# Antibody mutations at the surface of Prp

## The starting design

The target was the ribosomal processing cysteine protease Prp from Peptoniphilus, possibly one domain of it.

Target sequence: MISIEIYKKDNLFFGFKSQGHADYSNGEYDIVCAGVSTLTQTLYFYLQDKGITDVEESQKQGYLYYKVKKNIEKPEVQAAFEFMLTGLELLKNNYSKYIKLKIMEVQND

Starting antibody Fv: VH: EVQLLESGPGLVKPSQTLSLTCTVSGGSISDPDYDWSWIRQHPGKGLEWIGYIPTPDIMVYNPSLKSRVAMSVDTSKNQFSLTLSSVTAADTAVYYCARDVFLDINIDIWGQGTLVTVSS VL: DIQMTQSPSSLSASVGDRVTIACRASQSISSYLNWYQQKPGKAPKLLIYAASTLQSGVPSRFSGSGSGTDFTLTISSVRPEDFATYFCQQSSSVPDTFGQGTKVDIK

Structure prediction before any mutation:
């Protein structure tokens, strides 16, 4: 099982939290883990390459937290989050028992 | 063993602000495996989720309450807090703080609960 | 909001009876359903999460089943300490919502 929360404020995406266990005895779970990891890591490195470096992140085995602190309104930031979300929805639609996806309206950050 | 304890005034007058604090012992409020939540139980009725804190600087509220609710975290005291403004008699309930397991998507530890009565 | 409906609202059982409580979601929640037990004057206690996974320390006479919209809690042989109110909770979408509860009384 992989759980993902995507955070937005005033209709602008700014962060996410992801956690899941590795389960090498389940090939479909392993595919979903690889897909989620690819999408979330690509978001991180893409935004870094675009100069979005005022971020907060925390990572350990099976856990990733990422938050953009400034300039979230820039088109490249919102497009990157929207692209990642589209990929995550694709995974959820095809592997719904292995992935939980929640979009959260936040009152402060 | 992790334990949660609610504290705050048990009686609040209408239109005032309800304030509660949850003290966490035997564990860290900053542990990324856990989220921290508030739930209330109305007299003779069901449970209502108020909101939760996925990280110390992000708060997520029930849309039905979001205009009146605020939550906060004090990591140095290992505490998290709830305020609910402009209270009415409908806000009379037992208020629970709780620990959520992020990965399992459940509430594994509840505080003992504290009754808050809104009465003139 | 996802509405959670429990049936029955109350039931009476004798020690040793099989007890079955139903919970229905207004839309699919996959398997993101939790069950809680609450005794008078006490906080709820987690019994089952992910529809069928038994919480550590919970007796094996409790079991859960279902996915999608229809879920069941079963007590295979009721004990005196099982007379309580039981709540289901969906954790699929915000806001989390609870069923109205099922009171299990001694017959």
């Amino acid at each position: 099982m992989i759980s993902i929360e995507i955070y937005k404020k005033d209709n602008l995406f700014f962060g996410f939290k992801s956690q899941g266990h590795a389960d090498y005895s389940n090939g479909e779970y392993d595919i979903v883990c690889a897909g989620v990891s690819t999408l979330t890591q690509t978001l991180y490195f893409y935004l870094q390459d675009k100069g979005i470096t005022d971020v907060e992140e925390s990572q350990k085995q099976g856990y990733l937290y990422y938050k953009v602190k400034k300039n979230i309104e820039k088109p490249e930031v919102q497009a990157a989050f929207e692209f990642m979300l589209t990929g995550l929805e694709l995974l959820k639609n095809n592997y719904s028992k292995y992935i939980k996806l929640k979009i959260m309206e936040v009152q402060n950050d | 063993e992790v334990q949660l304890l609610e504290s705050g005034p048990g009686l609040v007058k209408p239109s005032q602000t309800l304030s509660l604090t949850c003290t966490v012992s035997g564990g860290s409020i900053s542990d990324p495996d856990y989220d921290w939540s508030w739930i209330r139980q109305h007299p003779g009725k069901g449970l209502e989720w108020i909101g939760y804190i996925p990280t110390p600087d992000i708060m997520v509220y029930n849309p039905s309450l979001k205009s009146r609710v605020a939550m906060s975290v004090d990591t140095s005291k290992n505490q998290f807090s709830l305020t609910l403004s402009s209270v009415t008699a409908a806000d009379t309930a037992v208020y629970y703080c709780a620990r959520d397991v992020f990965l399992d998507i459940n509430i594994d530890i509840w505080g003992q609960g504290t009754l808050v009565t809104v009465s003139s | 909001d996802i509405q959670m409906t429990q049936s029955p609202s109350s039931l009476s059982a004798s020690v040793g009876d099989r007890v079955t409580i139903a919970c229905r979601a207004s839309q699919s929640i996959s398997s993101y359903l939790n069950w809680y037990q609450q005794k008078p004057g006490k906080a709820p206690k987690l019994l089952i999460y992910a529809a069928s996974t038994l919480q550590s320390g919970v007796p094996s006479r409790f079991s859960g089943s279902g996915s999608g919209t229809d879920f069941t809690l079963t007590i295979s042989s009721v004990r005196p300490e099982d007379f309580a109110t039981y709540f289901c909770q969906q954790s699929s979408s915000v806001p989390d919502t609870f069923g109205q509860g099922t009171k299990v009384d001694i017959k």

The starting design had no reliably modelled position on the target. All structures and binding outcomes here were computed, and none was checked by experiment. HC and LC mark the antibody's heavy and light chains, each numbered sequentially. Each design was built on and compared with the reference, the best design up to that point.

## CDR-H1, CDR-H2 and CDR-L1

HC Asp35→Ser/Asp57→Leu reduced predicted binding. It removed negative charge from CDR-H1 and CDR-H2, but neither design docked convincingly, so contacts offered no explanation.

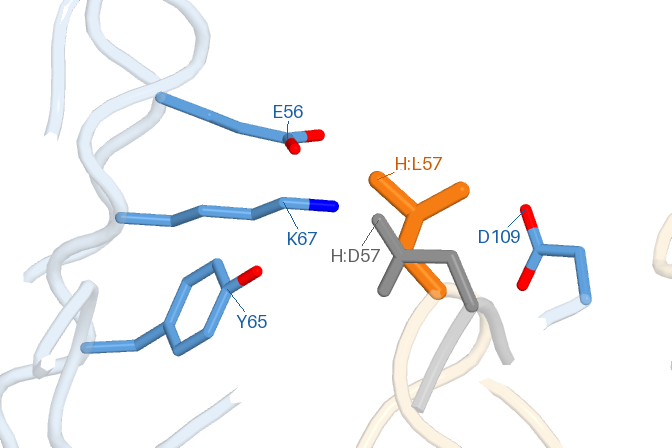
HC Asp57→Leu is shown with target Glu56, Tyr65, Lys67 and Asp109, with the old side chain gray, the new one orange and target residues blue. Each close-up shows one of several predicted models, with close polar atoms joined by dashes; only those that persist from model to model count as bonds in the text.

HC Asp33→Asn left predicted binding unchanged. Replacing this CDR-H1 acid with its amide did not settle the pose, and the reference stayed.

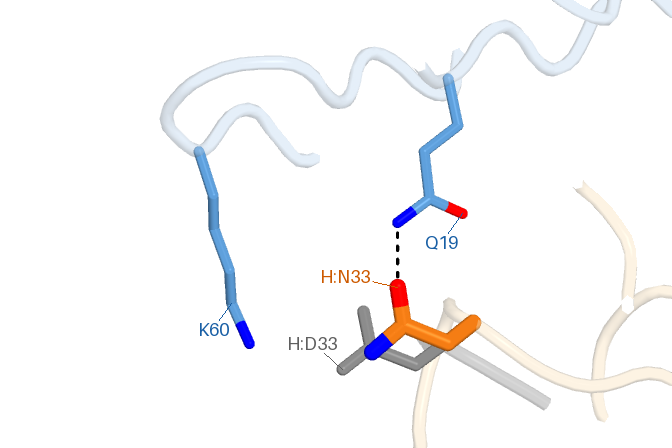
HC Asp33→Asn is shown with target Gln19 and Lys60.

HC Asp33→Asn/Pro54→Asn came out behind in the prediction, again without a dependable pose. Since HC Asn33 alone had been neutral, losing the CDR-H2 proline was the likelier cause.

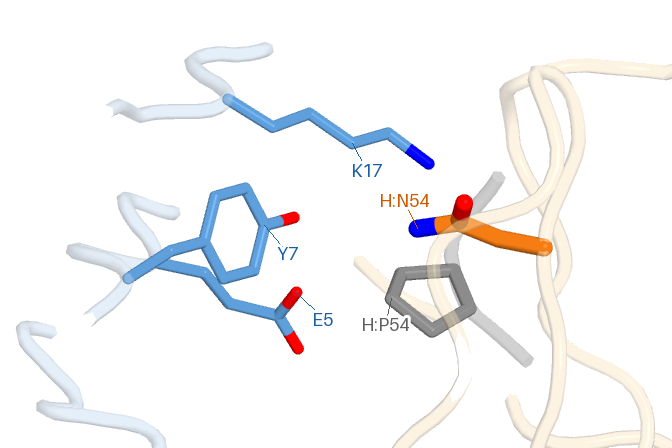
HC Pro54→Asn is shown with target Glu5, Tyr7 and Lys17.

With LC Tyr32→Asp, predicted affinity rose and a well-defined complex appeared. The new CDR-L1 carboxylate formed a salt bridge with target Lys100, a charge pairing unavailable to tyrosine that plausibly anchored the antibody. This design became the reference.

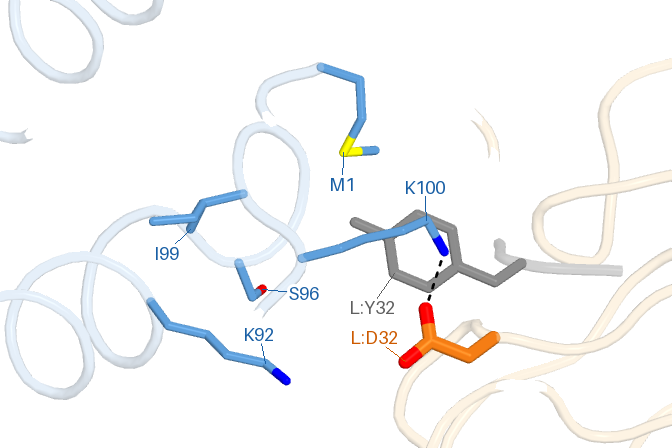
LC Tyr32→Asp is shown with target Lys92, Ser96 and Lys100.

## The heavy-chain loops

HC Asp57→Glu/Met59→Glu was computed to be highly unfavorable, and the defined pose vanished. HC Asp57 had bridged to target Lys67 while lying close to target Glu56, and HC Met59 had paired its backbone with target Gln107 and packed against Asn108. A longer acid and an extra negative charge may have upset this balance.

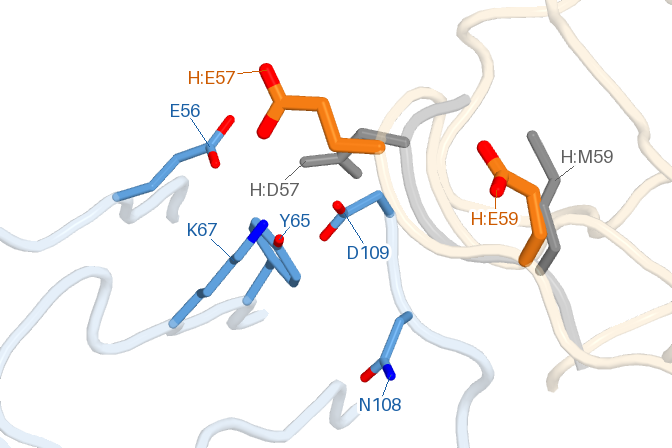
HC Asp57→Glu/Met59→Glu is shown with target Glu56, Lys67, Asn108 and Asp109.

HC Asp33→Leu/Leu103→Asn improved predicted binding and was carried forward. HC residue 33 traded a hydrogen bond to target Gln19 for packing against it, while HC residue 103, in CDR-H3, left target Met1 and only grazed Ser3. HC Tyr52 lost its packing on target Glu5. The benefit may have been indirect, as HC Asp104 gained a backbone hydrogen bond to target Lys100 and LC Asp32 a salt bridge to target Lys92.

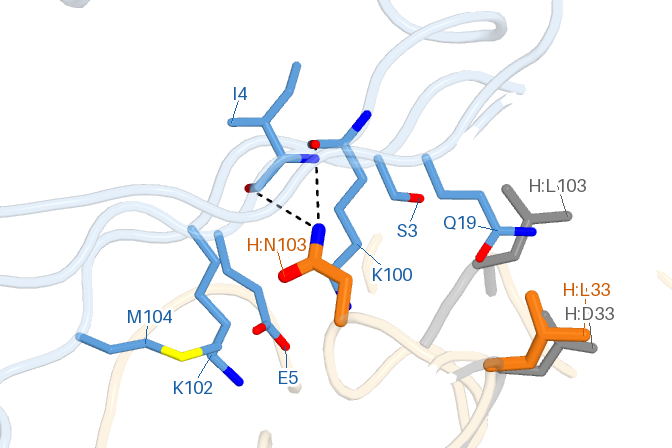
HC Asp33→Leu/Leu103→Asn is shown with target Ser3, Gln19 and Lys100, the old binder overlaid on the new pose.

Predicted affinity fell with HC Ile58→Asn. The CDR-H2 isoleucine had packed against target Tyr7, Tyr65 and Val106, whereas asparagine kept only Val106. This hydrophobic patch apparently preferred a nonpolar partner.

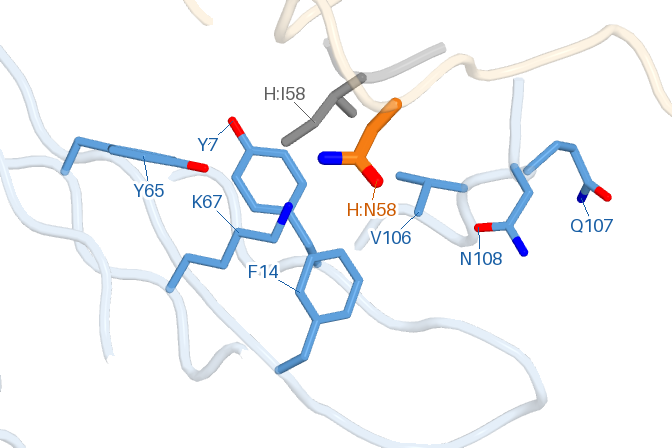
HC Ile58→Asn is shown with target Tyr7, Tyr65 and Val106.

HC Pro56→Lys/Asn103→Leu was predicted to be harmful. Neither residue at HC 56 touched the target steadily. HC Leu103 made a backbone hydrogen bond to target Ser3 and packed on Gln19, Gly20 and His21, and LC Val94 gained packing on target Lys102. However, the salt bridge from HC Asp57 to target Lys67 broke, perhaps outweighing these gains.

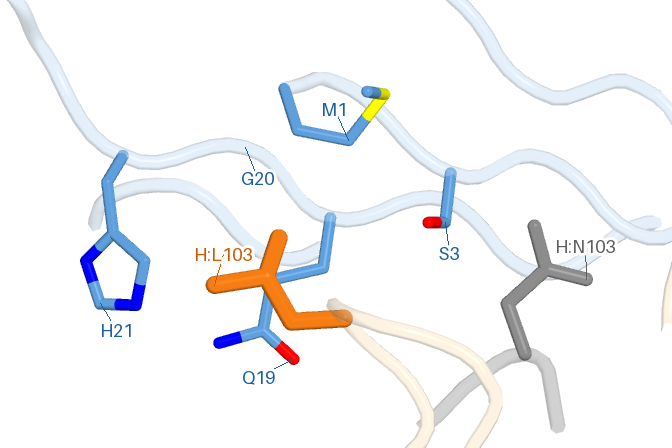
HC Asn103→Leu is shown with target Ser3, Gln19, Gly20 and His21, the old binder overlaid on the new pose.

HC Pro54→Leu sharply reduced predicted binding and left the pose uncertain. The proline had packed on target Tyr7 and made a backbone hydrogen bond to Lys17. Given the earlier asparagine result, its compact, rigid ring probably mattered more than hydrophobicity alone.

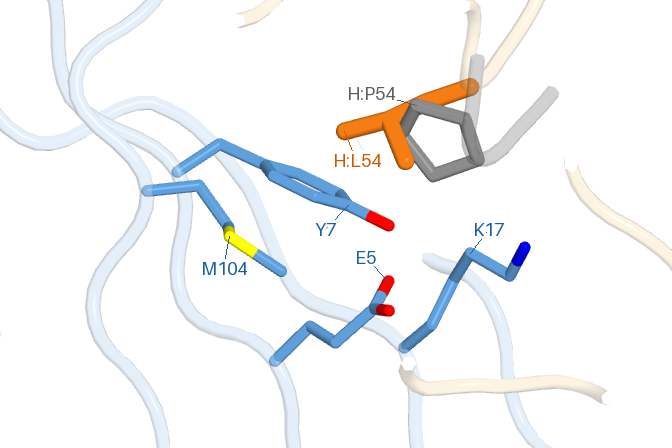
HC Pro54→Leu is shown with target Glu5, Tyr7 and Lys17.

## CDR-H2 and CDR-L3

HC Thr55→Asp/Ile58→Thr/Val60→Ala with LC Ser92→Gly came out far behind in the prediction. HC Asp55 and Thr58 made polar contacts with target Lys67, but their predecessors' packing on the target tyrosines disappeared. HC Ala60 only brushed target Met104, where valine had packed, and LC residue 92 remained peripheral. The HC Asp57 salt bridge and HC Asp104 backbone bond were also lost. Weaker packing was a plausible cause, though no mutation was isolated.

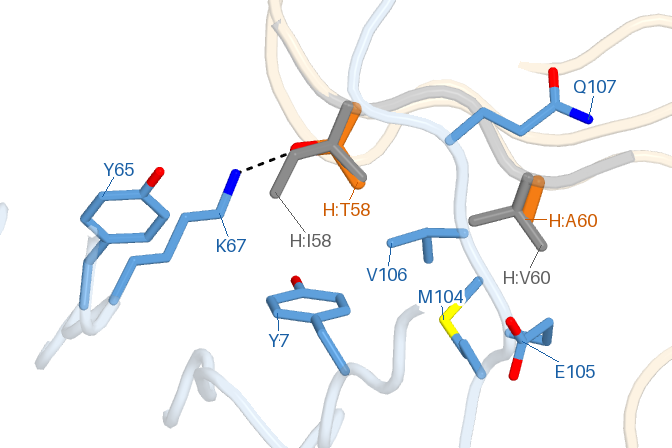
HC Ile58→Thr/Val60→Ala is shown with target Tyr7, Tyr65, Lys67, Met104 and Val106.

HC Tyr61→Ser with LC Val94→Glu lowered predicted affinity. LC Glu94 packed on target Met104 and hydrogen-bonded to the Glu105 backbone, where valine had made only light contact. These gains may not have compensated for replacing the HC Tyr61 ring, which had packed on target Gln107, with a serine that scarcely reached it.

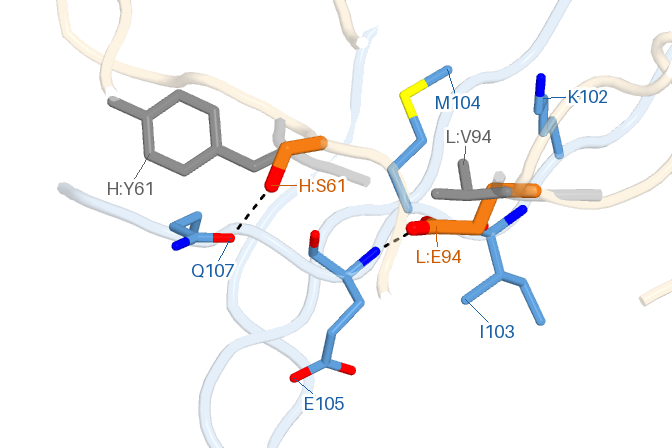
HC Tyr61→Ser and LC Val94→Glu are shown with target Met104, Glu105 and Gln107.

LC Val94→Lys was computed to be unfavorable. The lysine packed on target Met104, but HC Val60 no longer did, and the HC Asp104 backbone bond and the LC Asp32 bridge to target Lys92 were lost. New hydrogen bonds from HC Asp57 and Asn103 did not make up the difference. A long, charged side chain may have crowded this site.

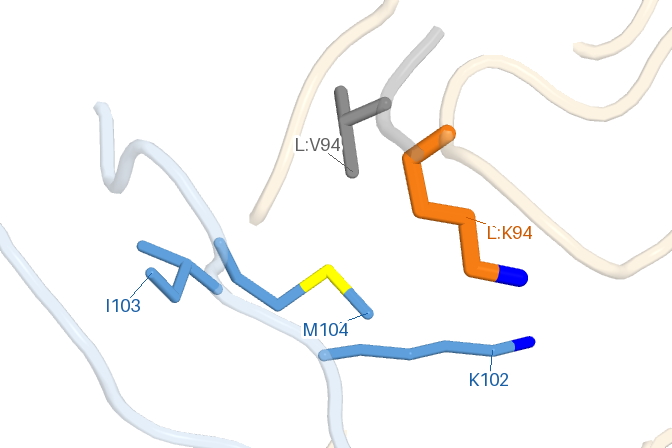
LC Val94→Lys is shown with target Lys102, Ile103 and Met104.

Predicted binding was reduced by HC Thr55→Pro with LC Ser93→Lys. LC residue 93 stayed at the fringe of target Lys102. Packing on target Tyr65 passed from HC residue 55 to HC Pro56, and HC Pro54 lost its backbone bond to target Lys17, suggesting a distorted CDR-H2.

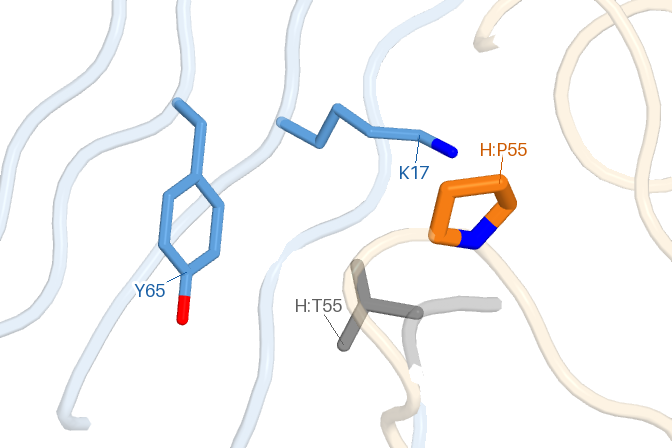
HC Thr55→Pro is shown with target Lys17 and Tyr65.

## CDR-H3 and the surrounding loops

HC Asn103→Ser with LC Ser92→Asn was predicted to be harmless but no better, so the reference stayed. HC Ser103 made a backbone hydrogen bond to target Ser3, which asparagine had only grazed. LC residue 92 remained in marginal contact near target Lys102.

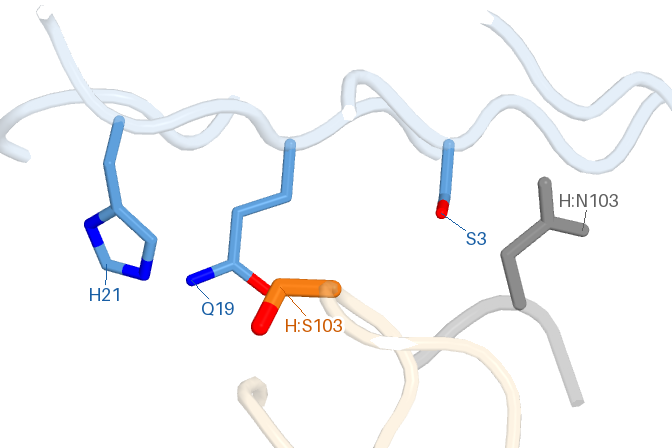
HC Asn103→Ser is shown with target Ser3, Gln19 and His21, the old binder overlaid on the new pose.

HC Pro32→Ser/Tyr52→Leu came out ahead in the prediction and became the reference. HC residue 32 still packed on target Tyr63, and HC residue 52 on target Met104. LC Val94 gained packing on target Lys102, while LC Asp32 lost its bridge to target Lys92. These shifts did not clearly explain the gain.

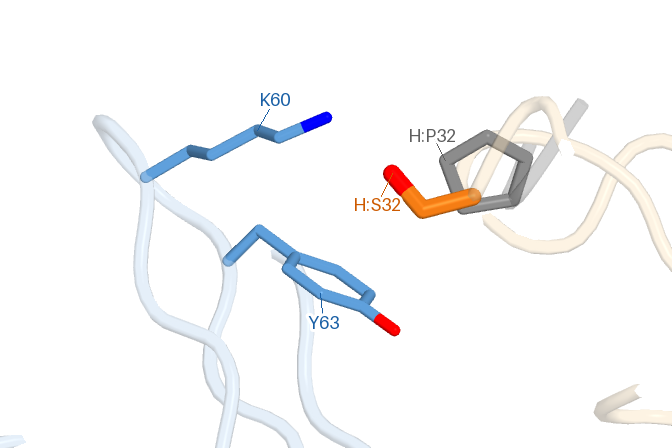
HC Pro32→Ser is shown with target Lys60 and Tyr63.

With HC Tyr61→Gln/Ile105→Trp, predicted binding was unchanged, and neither mutation was kept. HC Gln61 preserved packing and hydrogen bonding with target Gln107. HC Trp105 covered target Lys100, Leu101 and Lys102, whereas isoleucine had touched Ser3 and Lys100. Lost backbone pairing at HC Met59 and lost packing at LC Asp32 and Val94 may have offset any benefit.

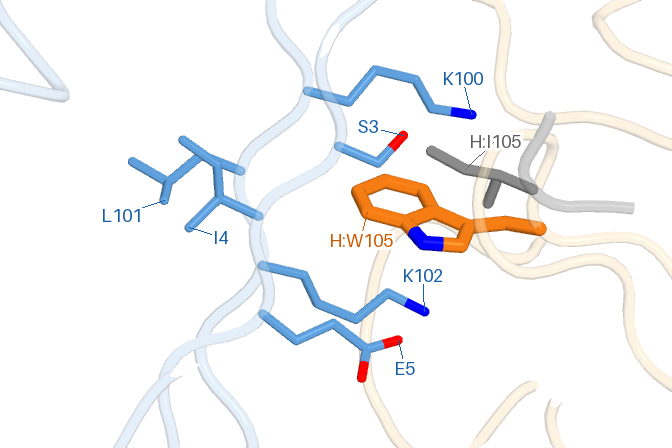
HC Ile105→Trp is shown with target Ser3, Lys100, Leu101 and Lys102.

HC Leu33→Asn/Asn103→Leu/Ile105→Asp with LC Ser91→Thr raised predicted affinity, and all were carried forward. HC Asn33 hydrogen-bonded to target Gln19, which leucine had barely reached, and HC Leu103 packed on it, giving up a backbone bond to target Ser3. HC Asp105 formed salt bridges with target Lys100 and Lys102. LC Thr91 kept a backbone bond to target Lys102 and added hydrogen bonds to Lys100, although LC Val94 lost its packing on target Lys102. Better pairing with the lysines was a likely contributor, but credit could not be divided.

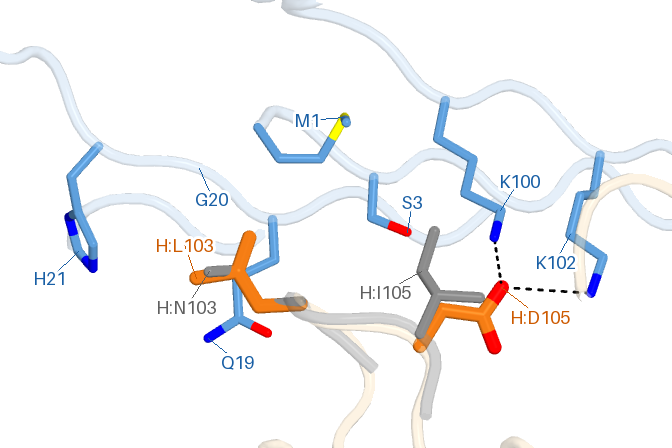
HC Asn103→Leu/Ile105→Asp is shown with target Ser3, Gln19, Lys100 and Lys102.

HC Leu52→Tyr/Pro56→Lys was predicted to be harmful. HC Tyr52 kept the packing on target Met104 and added a hydrogen bond to Glu5, while HC Lys56 found no steady partner. As in the earlier HC Lys56 design, HC Asp57 lost its bridge to target Lys67, suggesting that the lysine altered the loop or competed for the acid.

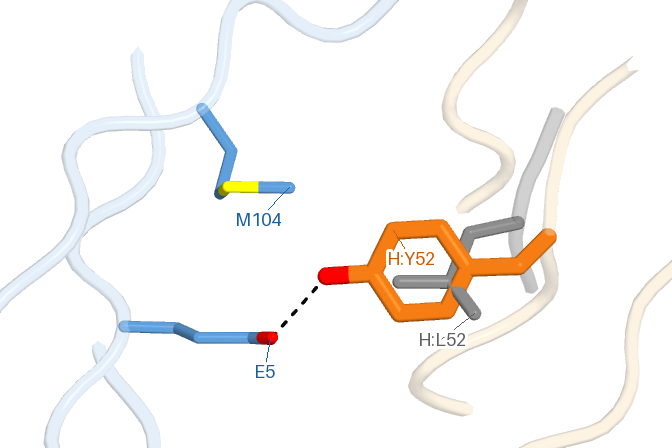
HC Leu52→Tyr is shown with target Glu5 and Met104.

## The final interface

The best design was the one that introduced HC Leu33→Asn/Asn103→Leu/Ile105→Asp with LC Ser91→Thr. It had a well-defined pose and far better predicted binding than the start, from which it differed by HC Pro32→Ser/Asp33→Asn/Tyr52→Leu/Ile105→Asp and LC Tyr32→Asp/Ser91→Thr.

Final sequences: VH: EVQLLESGPGLVKPSQTLSLTCTVSGGSISDSNYDWSWIRQHPGKGLEWIGLIPTPDIMVYNPSLKSRVAMSVDTSKNQFSLTLSSVTAADTAVYYCARDVFLDDNIDIWGQGTLVTVSS VL: DIQMTQSPSSLSASVGDRVTIACRASQSISSDLNWYQQKPGKAPKLLIYAASTLQSGVPSRFSGSGSGTDFTLTISSVRPEDFATYFCQQTSSVPDTFGQGTKVDIK

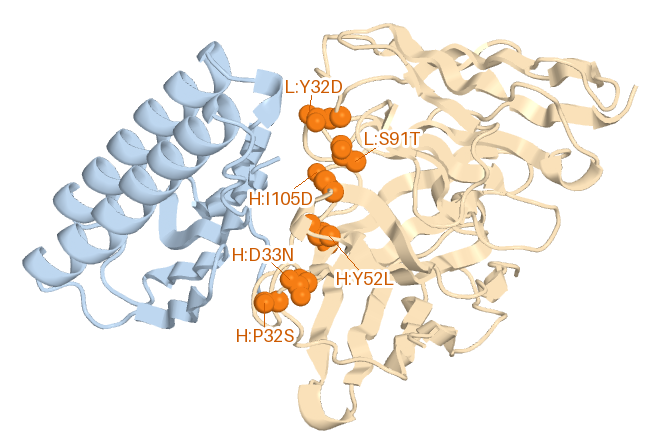
The final complex is shown with the target pale blue, the binder pale orange and side chains that differ from the start as orange spheres.

The predictions favored acids facing the target's lysines. LC Asp32 at target Lys100 had the clearest support. In the final model, HC Asp105 bridged target Lys100 and Lys102, LC Asp96 met Lys102, HC Asp35 met Lys17 and HC Asp57 met Lys67, with LC Thr91 adding hydrogen bonds around Lys100.

The predictions also favored nonpolar packing between these charges: HC Pro54 and Ile58 against target Tyr7, HC Thr55 and Ile58 against Tyr65, and HC Leu52, HC Val60 and LC Val94 against Met104. HC Phe102 lay across the target strands around Ser3 and Lys17, HC Asn33 and Leu103 met target Gln19, and HC Met59 and Tyr61 engaged target Gln107. HC positions 33 and 103 accepted several side chains.

The predictions argued against replacing HC Pro54, making HC position 58 polar, placing lysine at HC 56 or LC 94, and putting glutamates at both HC 57 and 59. New contacts did not raise predicted affinity when they came at the expense of CDR-H2's packing or its salt bridge to target Lys67.